A tryptophan sits on the target strand that this 92-residue minibinder pairs with, offering both its backbone and its broad ring. The target is a bacterial replication protein, or possibly one domain of it.

Target sequence: MTDVDNQKQDGRVRNWSWIVYPDSAPENWRSILDETGEKWIESPLHDKDINETTNEIKKPHWHIIVSFKNKKSYEQALDIAKPLHSPDPI

Starting binder: QNRFELYFESDEETDLFFEAFRKLLTAPHGDREAAEELLEYIRKIEENKKLSPKLQKLFRIFREVAVALLNGELSDDGYDAAMEELMDIVAA

In silico complex, binder last:
Amino acid sequence: MTDVDNQKQDGRVRNWSWIVYPDSAPENWRSILDETGEKWIESPLHDKDINETTNEIKKPHWHIIVSFKNKKSYEQALDIAKPLHSPDPI
Amino acid sequence: QNRFELYFESDEETDLFFEAFRKLLTAPHGDREAAEELLEYIRKIEENKKLSPKLQKLFRIFREVAVALLNGELSDDGYDAAMEELMDIVAA
Repeated sequence: MTDVDNQKQDGRVRNWSWIVYPDSAPENWRSILDETGEKWIESPLHDKDINETTNEIKKPHWHIIVSFKNKKSYEQALDIAKPLHSPDPI
Repeated sequence: QNRFELYFESDEETDLFFEAFRKLLTAPHGDREAAEELLEYIRKIEENKKLSPKLQKLFRIFREVAVALLNGELSDDGYDAAMEELMDIVAA
């Protein structure tokens, strides 16, 4: 289902990262992450980054790291990122 | 209780960290190019900027993982230990 099928998606790992947008995330997005029971880290809000693909200023966003207790596949990380209305995890 | 906030001395340092972290996350999946890019990225930053002690520690860990991977010396246990140390520093 992802557009890019490369070697980055082959293994299970404990640490996954994605972005949360205030413009699209549900109001309770932090509670959703809290309810996973996994350790997670939130950056300050970023609103000055440049999108290297479009060369436009990126939408305001937070960077999120989730450190799972057990190794997770891409699909398992995606299951958490989807309710946040986030792009694909890395 | 399970949420931690990541802080650096500036937004710039936060950006530098996440760019390096993105490259680190891709390297163990067999992407040697990502490991090489990470080392070059860190080298350029360290040559041109004075980094906070926190970011210096994190970049040292990133470099050690990338070097180990490129030398064929990165085990699963070694990667997991490095990531645990990194997360402890980030969450402190």

Every structure and outcome here comes from comparing computed predictions, and none is measured.

The binder's first strand makes backbone hydrogen bonds with that tryptophan, target W40, and with target E42. Helix 1 lies across target H46, H63, I65 and I90, while helix 4 reaches target R14, N15 and I41. Each candidate is built on the incumbent, the best design so far. Residues not labelled as the target's belong to the binder.

R3H is likely a large improvement. On the binder's strand, R3 rests against target W40 and forms a salt bridge with target E42, but its positive charge lies close to target R30. Histidine keeps the tryptophan contact while packing against and hydrogen bonding to the glutamate. Relief from repulsion and a closer fit plausibly explain the gain, and this candidate becomes the incumbent.

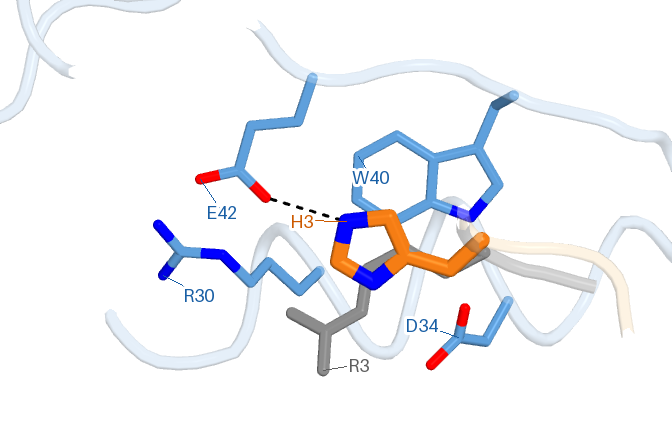
R3H is shown with the old side chain in gray, the new one in orange, and target R30, D34, W40 and E42 in blue. The close-ups each come from a single predicted structure, whose polar contacts are dashed; only those that persist from model to model count as bonds in the text.

N2I with D80Y is predicted to render the binder less potent. Just ahead of the strand, I2 keeps the backbone pairing and spreads over target D34, G37, E38 and W40. On helix 4, D80 has a salt bridge with target K71, which tyrosine trades for packing against target R14 and K71. The lost charge pair may outweigh the added packing, though the substitutions are not separated. Neither is kept.

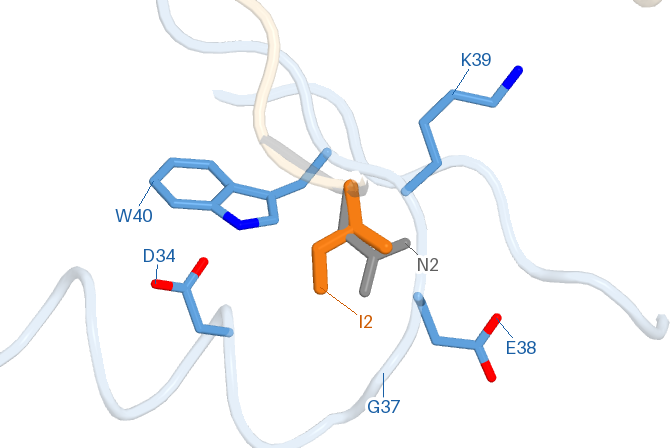
N2I is shown beside target D34, G37, E38, K39 and W40.

The T14Y and F17Y variant gives a large predicted loss of affinity. In helix 1, T14 touches target H46, and tyrosine extends that reach to target S43 and H63, while position 17 stays on target I65. Nearby, D15 loses its hydrogen bond to target H46, and F18 leaves target S43 and I65. The extra bulk may displace these neighbours. The incumbent stands.

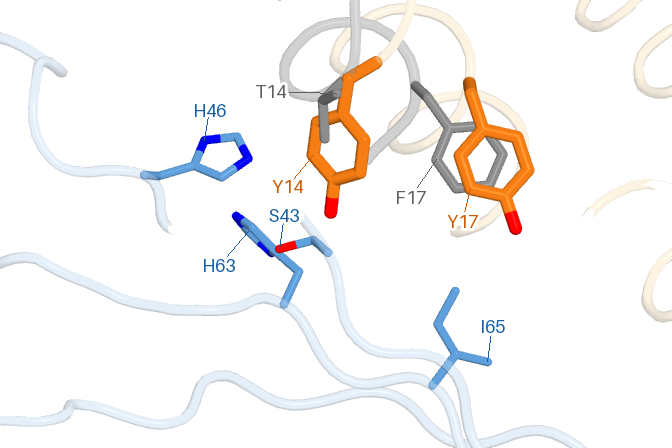
T14Y and F17Y appear with target S43, H46, H63 and I65.

If the binder takes on F21N and L25M, its engagement with the target will likely be impaired. N21 retains the helix 1 contact with target I65 and adds a hydrogen bond to target S17, while position 25 moves from target I90 to target N15. A small amide may be poor compensation for an aromatic ring against isoleucine, but either substitution could be responsible. Both are dropped.

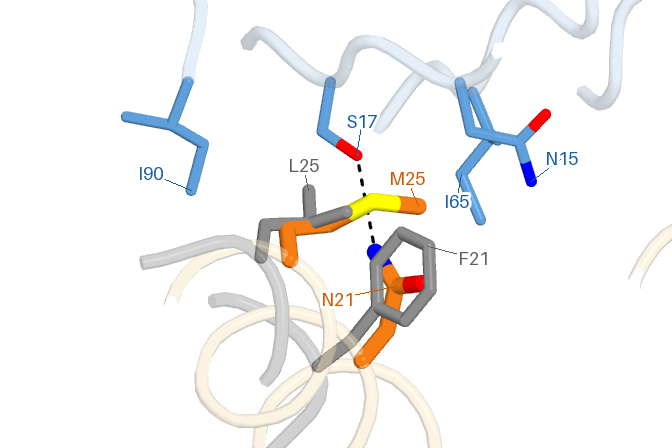
L25M and F21N are drawn with target N15, S17, I65 and I90.

Checked in silico, L25E looks like a downgrade. Glutamate still touches target I90, as leucine does, but the binder settles into a different position, with M87 now meeting target K39 and I41. Holding a carboxylate against a hydrophobic side chain probably costs it favorable contact with water. The incumbent keeps its leucine.

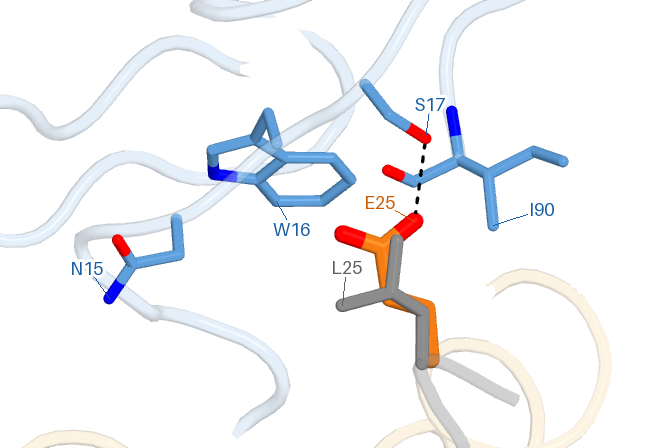
L25E is shown near target N15, W16, S17 and I90.

D15Y and F18L, when placed in the incumbent, shift predicted binding favorably. In helix 1, D15 hydrogen bonds to target H46 but sits near the like charge of target D49, whereas Y15 has no lasting partner. F18 covers target S43, H63 and I65, and the smaller leucine retains only target H63. E5 also ceases to lie close to target E42. Reduced repulsion between acids could explain the gain, although neither substitution is tested alone. Both are carried forward.

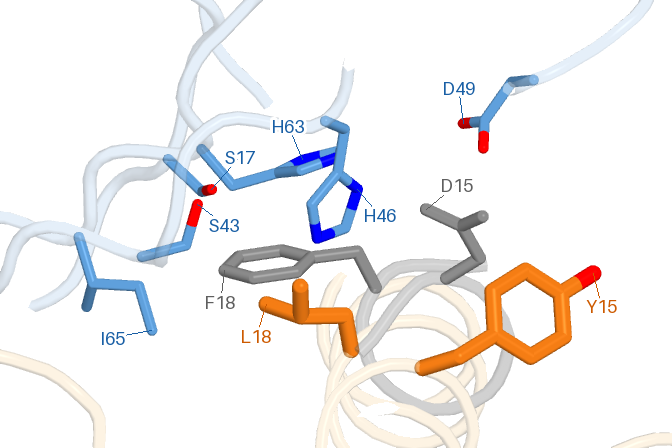
F18L and D15Y appear with target S17, S43, H46, D49, H63 and I65.

D80K with E84Q is likely a setback. Helix 4 gives up the salt bridges from D80 to target K71 and from E84 to target R14. K80 only grazes target K69, Q84 hydrogen bonds to target K39, and the binder shifts, taking L25 off target I90. This basic patch presumably suits the acidic helix better than one bearing an added lysine. The incumbent is unchanged.

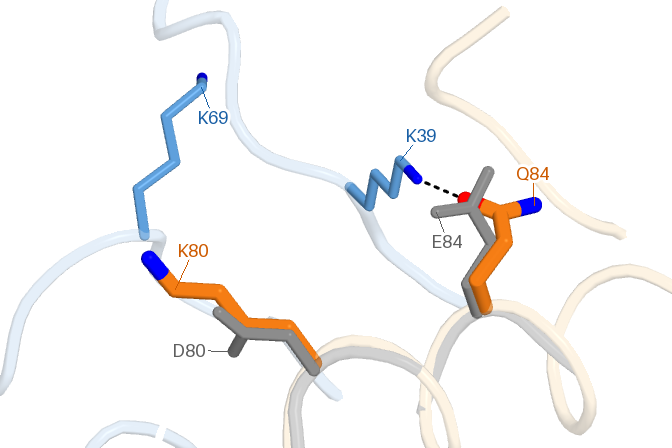
D80K and E84Q are shown with target K39 and K69, the old binder overlaid on the new pose.

H3F with L6A is expected to render the binder far less potent. In the incumbent, H3 hydrogen bonds to target E42, and L6, just past the strand, lies against target I41 and S43. The candidate cannot be placed reliably on the target, so its contacts are unknown. Phenylalanine lacks a side-chain donor and alanine has little hydrophobic surface, and either deficit could matter. Neither substitution is adopted.

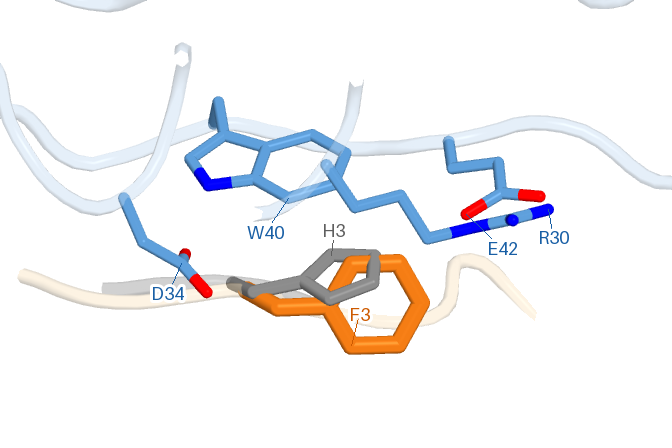
H3F is drawn with target R30, D34, W40 and E42.

The H29R and M87I variant gives a predicted gain in affinity. The loop residue H29 only brushes target Q7 and K8, and arginine finds no consistent partner. On helix 4, isoleucine keeps methionine's contact with target S67 and exchanges target I65 for target I41, which V90 leaves. L25 also picks up target N15. A branched, less flexible side chain may fit better at position 87, but the credit belongs to the pair, which joins the incumbent.

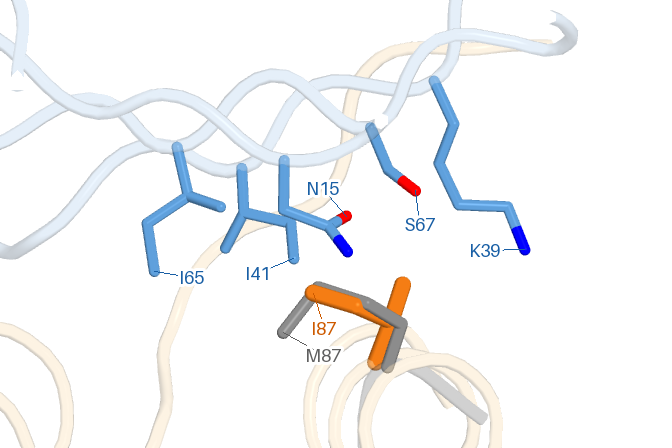
M87I is shown among target N15, K39, I41, I65 and S67.

If the binder takes on F4Y and L69F, its engagement will likely be preserved. Tyrosine repeats what phenylalanine does on the strand, lying along target K39 and pairing through its backbone with target W40 and E42. Position 69, in helix 3, has no regular contact with the target in either form. R29 gains a contact with target W16 to no evident benefit, and the incumbent stays.

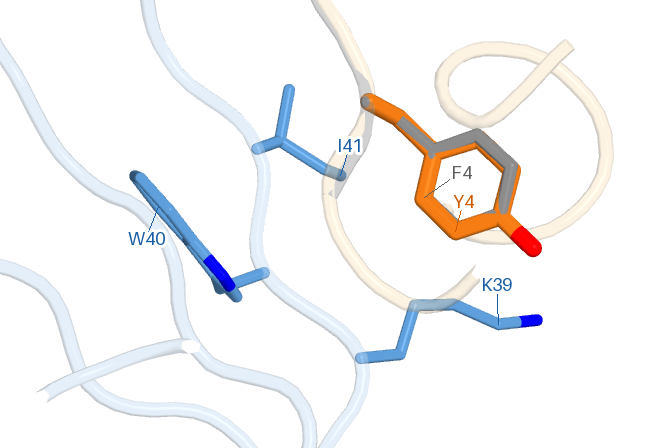
F4Y appears beside target K39, W40 and I41.

Checked in silico, N2T with H3Y looks like a wash. Threonine keeps the packing against target E38 and the pairing with target W40, but lacks asparagine's hydrogen bonds to the backbone of target D34 and E38. Y3 reproduces histidine's contacts, including the hydrogen bond to target E42, suggesting that another ring with a donor can serve here. The pair is not carried forward.

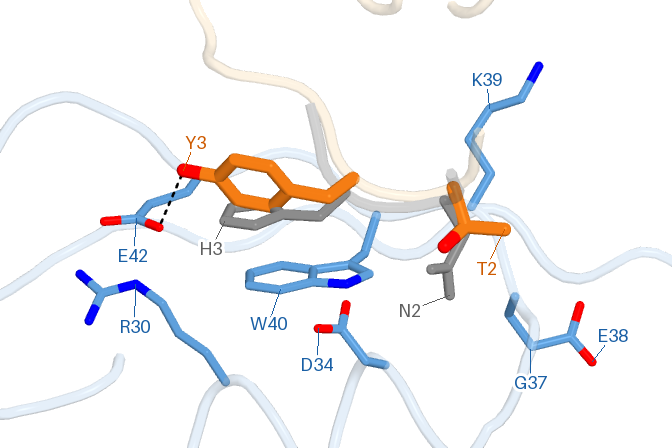
N2T and H3Y are drawn with target R30, D34, G37, E38, K39, W40 and E42.

H3E and L6R, when placed in the incumbent, shift predicted binding sharply for the worse. No trustworthy arrangement of the complex emerges, so any explanation rests on the old contacts. Glutamate would put a negative charge where H3 bonds to target E42, and arginine would put a long, charged side chain where L6 meets target I41. Either could disrupt the strand pairing, and both are discarded.

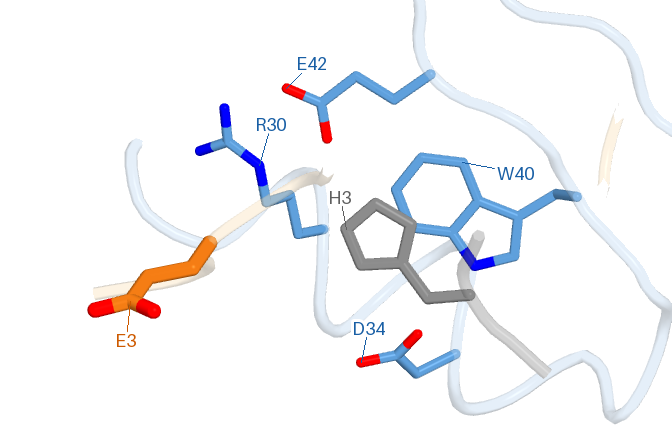
H3E is shown with target R30, D34, W40 and E42, the variant overlaid on the earlier design's pose.

I87V with A91S is likely a wash. Where I87 sits against target I41 and S67, the shorter valine merely skims them and their neighbours. A turn further along helix 4, serine keeps alanine's contact with target I41 and adds packing and a hydrogen bond to target K39. The polar gain may offset the looser fit. The incumbent remains in place.

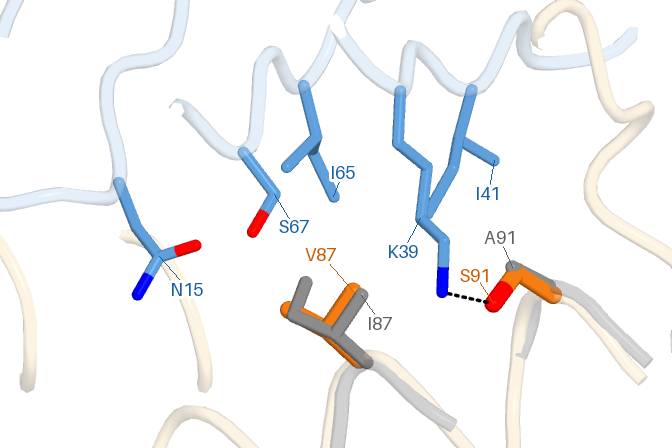
I87V and A91S appear with target N15, K39, I41, I65 and S67.

F4L with L25I is predicted to render the binder less potent. L4 preserves the strand pairing and the contact with target K39, so the contacts reveal no penalty there. I25 holds target I90 but loses target N15, and N2 moves its hydrogen bonding from the backbone of target D34 and E38 to that of target G37. Side-chain shape may matter as well as hydrophobicity. Neither substitution is retained.

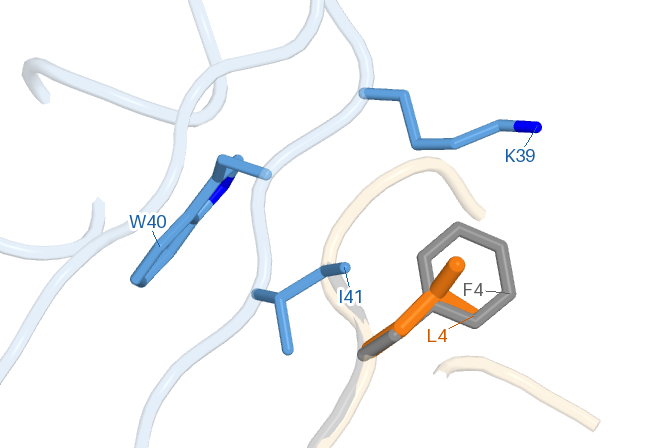
F4L is shown next to target K39, W40 and I41.

The L6A and A91Y variant gives a large predicted loss of affinity. Both original residues touch target I41, and the candidate has no dependable bound structure. Alanine may leave a gap at position 6, while tyrosine may crowd the end of helix 4. L6A also fares very badly alongside H3F, which casts suspicion on it without isolating its effect. The incumbent holds.

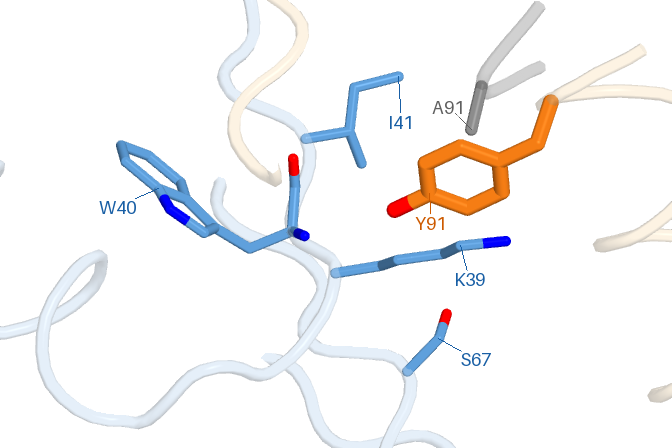
A91Y is drawn with target K39, W40, I41 and S67.

If the binder takes on D80S, its engagement will likely be impaired. Serine replaces the salt bridge to target K71 with a hydrogen bond to target R14, and elsewhere I87 comes away from target I41. This lone substitution agrees with the candidates containing D80Y and D80K, supporting the inference that the basic patch favors a negative charge here. D80 stays.

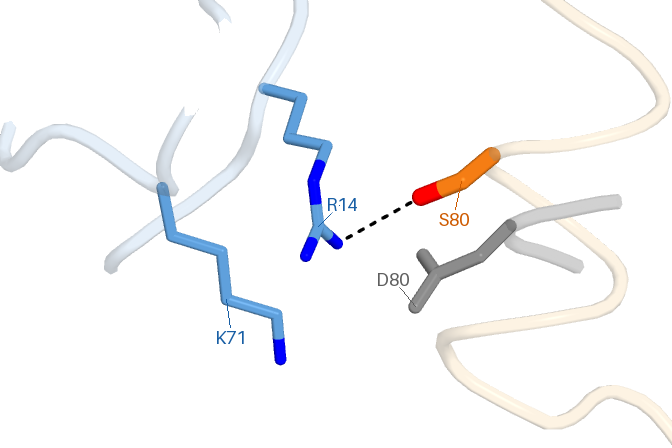
D80S appears with target R14 and K71.

Checked in silico, F21L with E84R looks about even with the incumbent. Leucine takes over phenylalanine's contact with target I65, so an aromatic ring seems dispensable there. E84 by now makes only glancing contact with target R14, and R84 has no settled partner. D80 gains a salt bridge to target R14, perhaps cushioning the charge reversal. The candidate is set aside.

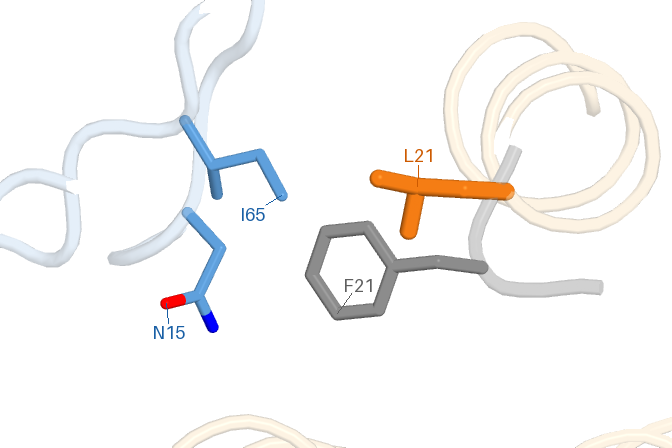
F21L is shown beside target N15 and I65.

T14V, when placed in the incumbent, leaves predicted binding about where it is. Threonine lightly brushes target P44 and H46, whereas valine, similar in size but nonpolar, rests more firmly on the proline. That contact apparently adds little, and T14 is retained.

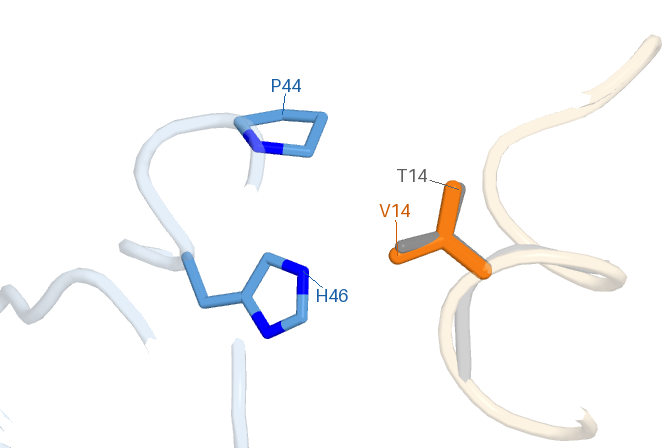
T14V is drawn with target P44 and H46.

H3Y with L18T is likely a setback. Y3 again matches histidine's contacts with target W40 and E42. T18 keeps target H63 and adds target H46, yet L25 loses target N15 and I87 loses target I41. Because H3Y is tolerated alongside N2T, the likelier cause is T18, which is more polar than leucine and less suited to a helix. Neither substitution is taken up.

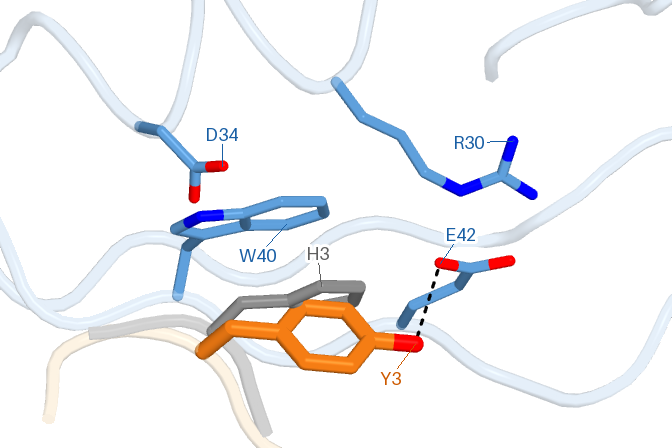
H3Y appears with target R30, D34, W40 and E42.

The best design overall carries R3H, D15Y, F18L, H29R and M87I. It is predicted to bind far better than the starting binder, and its interface is modelled with confidence.

Final binder: QNHFELYFESDEETYLFLEAFRKLLTAPRGDREAAEELLEYIRKIEENKKLSPKLQKLFRIFREVAVALLNGELSDDGYDAAMEELIDIVAA

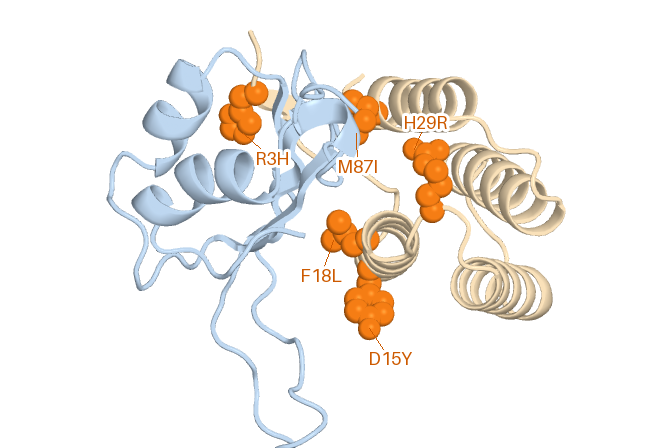
The whole final complex is shown with the target in pale blue, the binder in pale orange, and side chains that differ from the start as orange spheres.

The predictions favor a binder that pairs its backbone with target W40 and E42 through positions 2, 4 and 6. Position 3 does best with a ring that can lie on target W40 and hydrogen bond to target E42, a role histidine fills and tyrosine appears able to share. Position 4 accepts phenylalanine or tyrosine against target K39. Leucine is the safest choice at position 6, since every candidate replacing it fares far worse, though always with a second substitution.

Along the helices, the predictions favor hydrophobic side chains of moderate size: leucine at 18 against target H63, phenylalanine or leucine at 21 against target I65, leucine at 25 against target N15 and I90, and isoleucine at 87 with a small residue at 91 against target I41. Helix 4 also wants an acid at 80 for target K71, and its D88 forms an untested salt bridge with target K39. The choices to avoid are arginine at 3 beside target R30, glutamate at 25 and loss of the charge at 80. With less certainty, because they rest on paired substitutions, the predictions also discourage an acid at 15 near target D49 and tyrosines together at 14 and 17.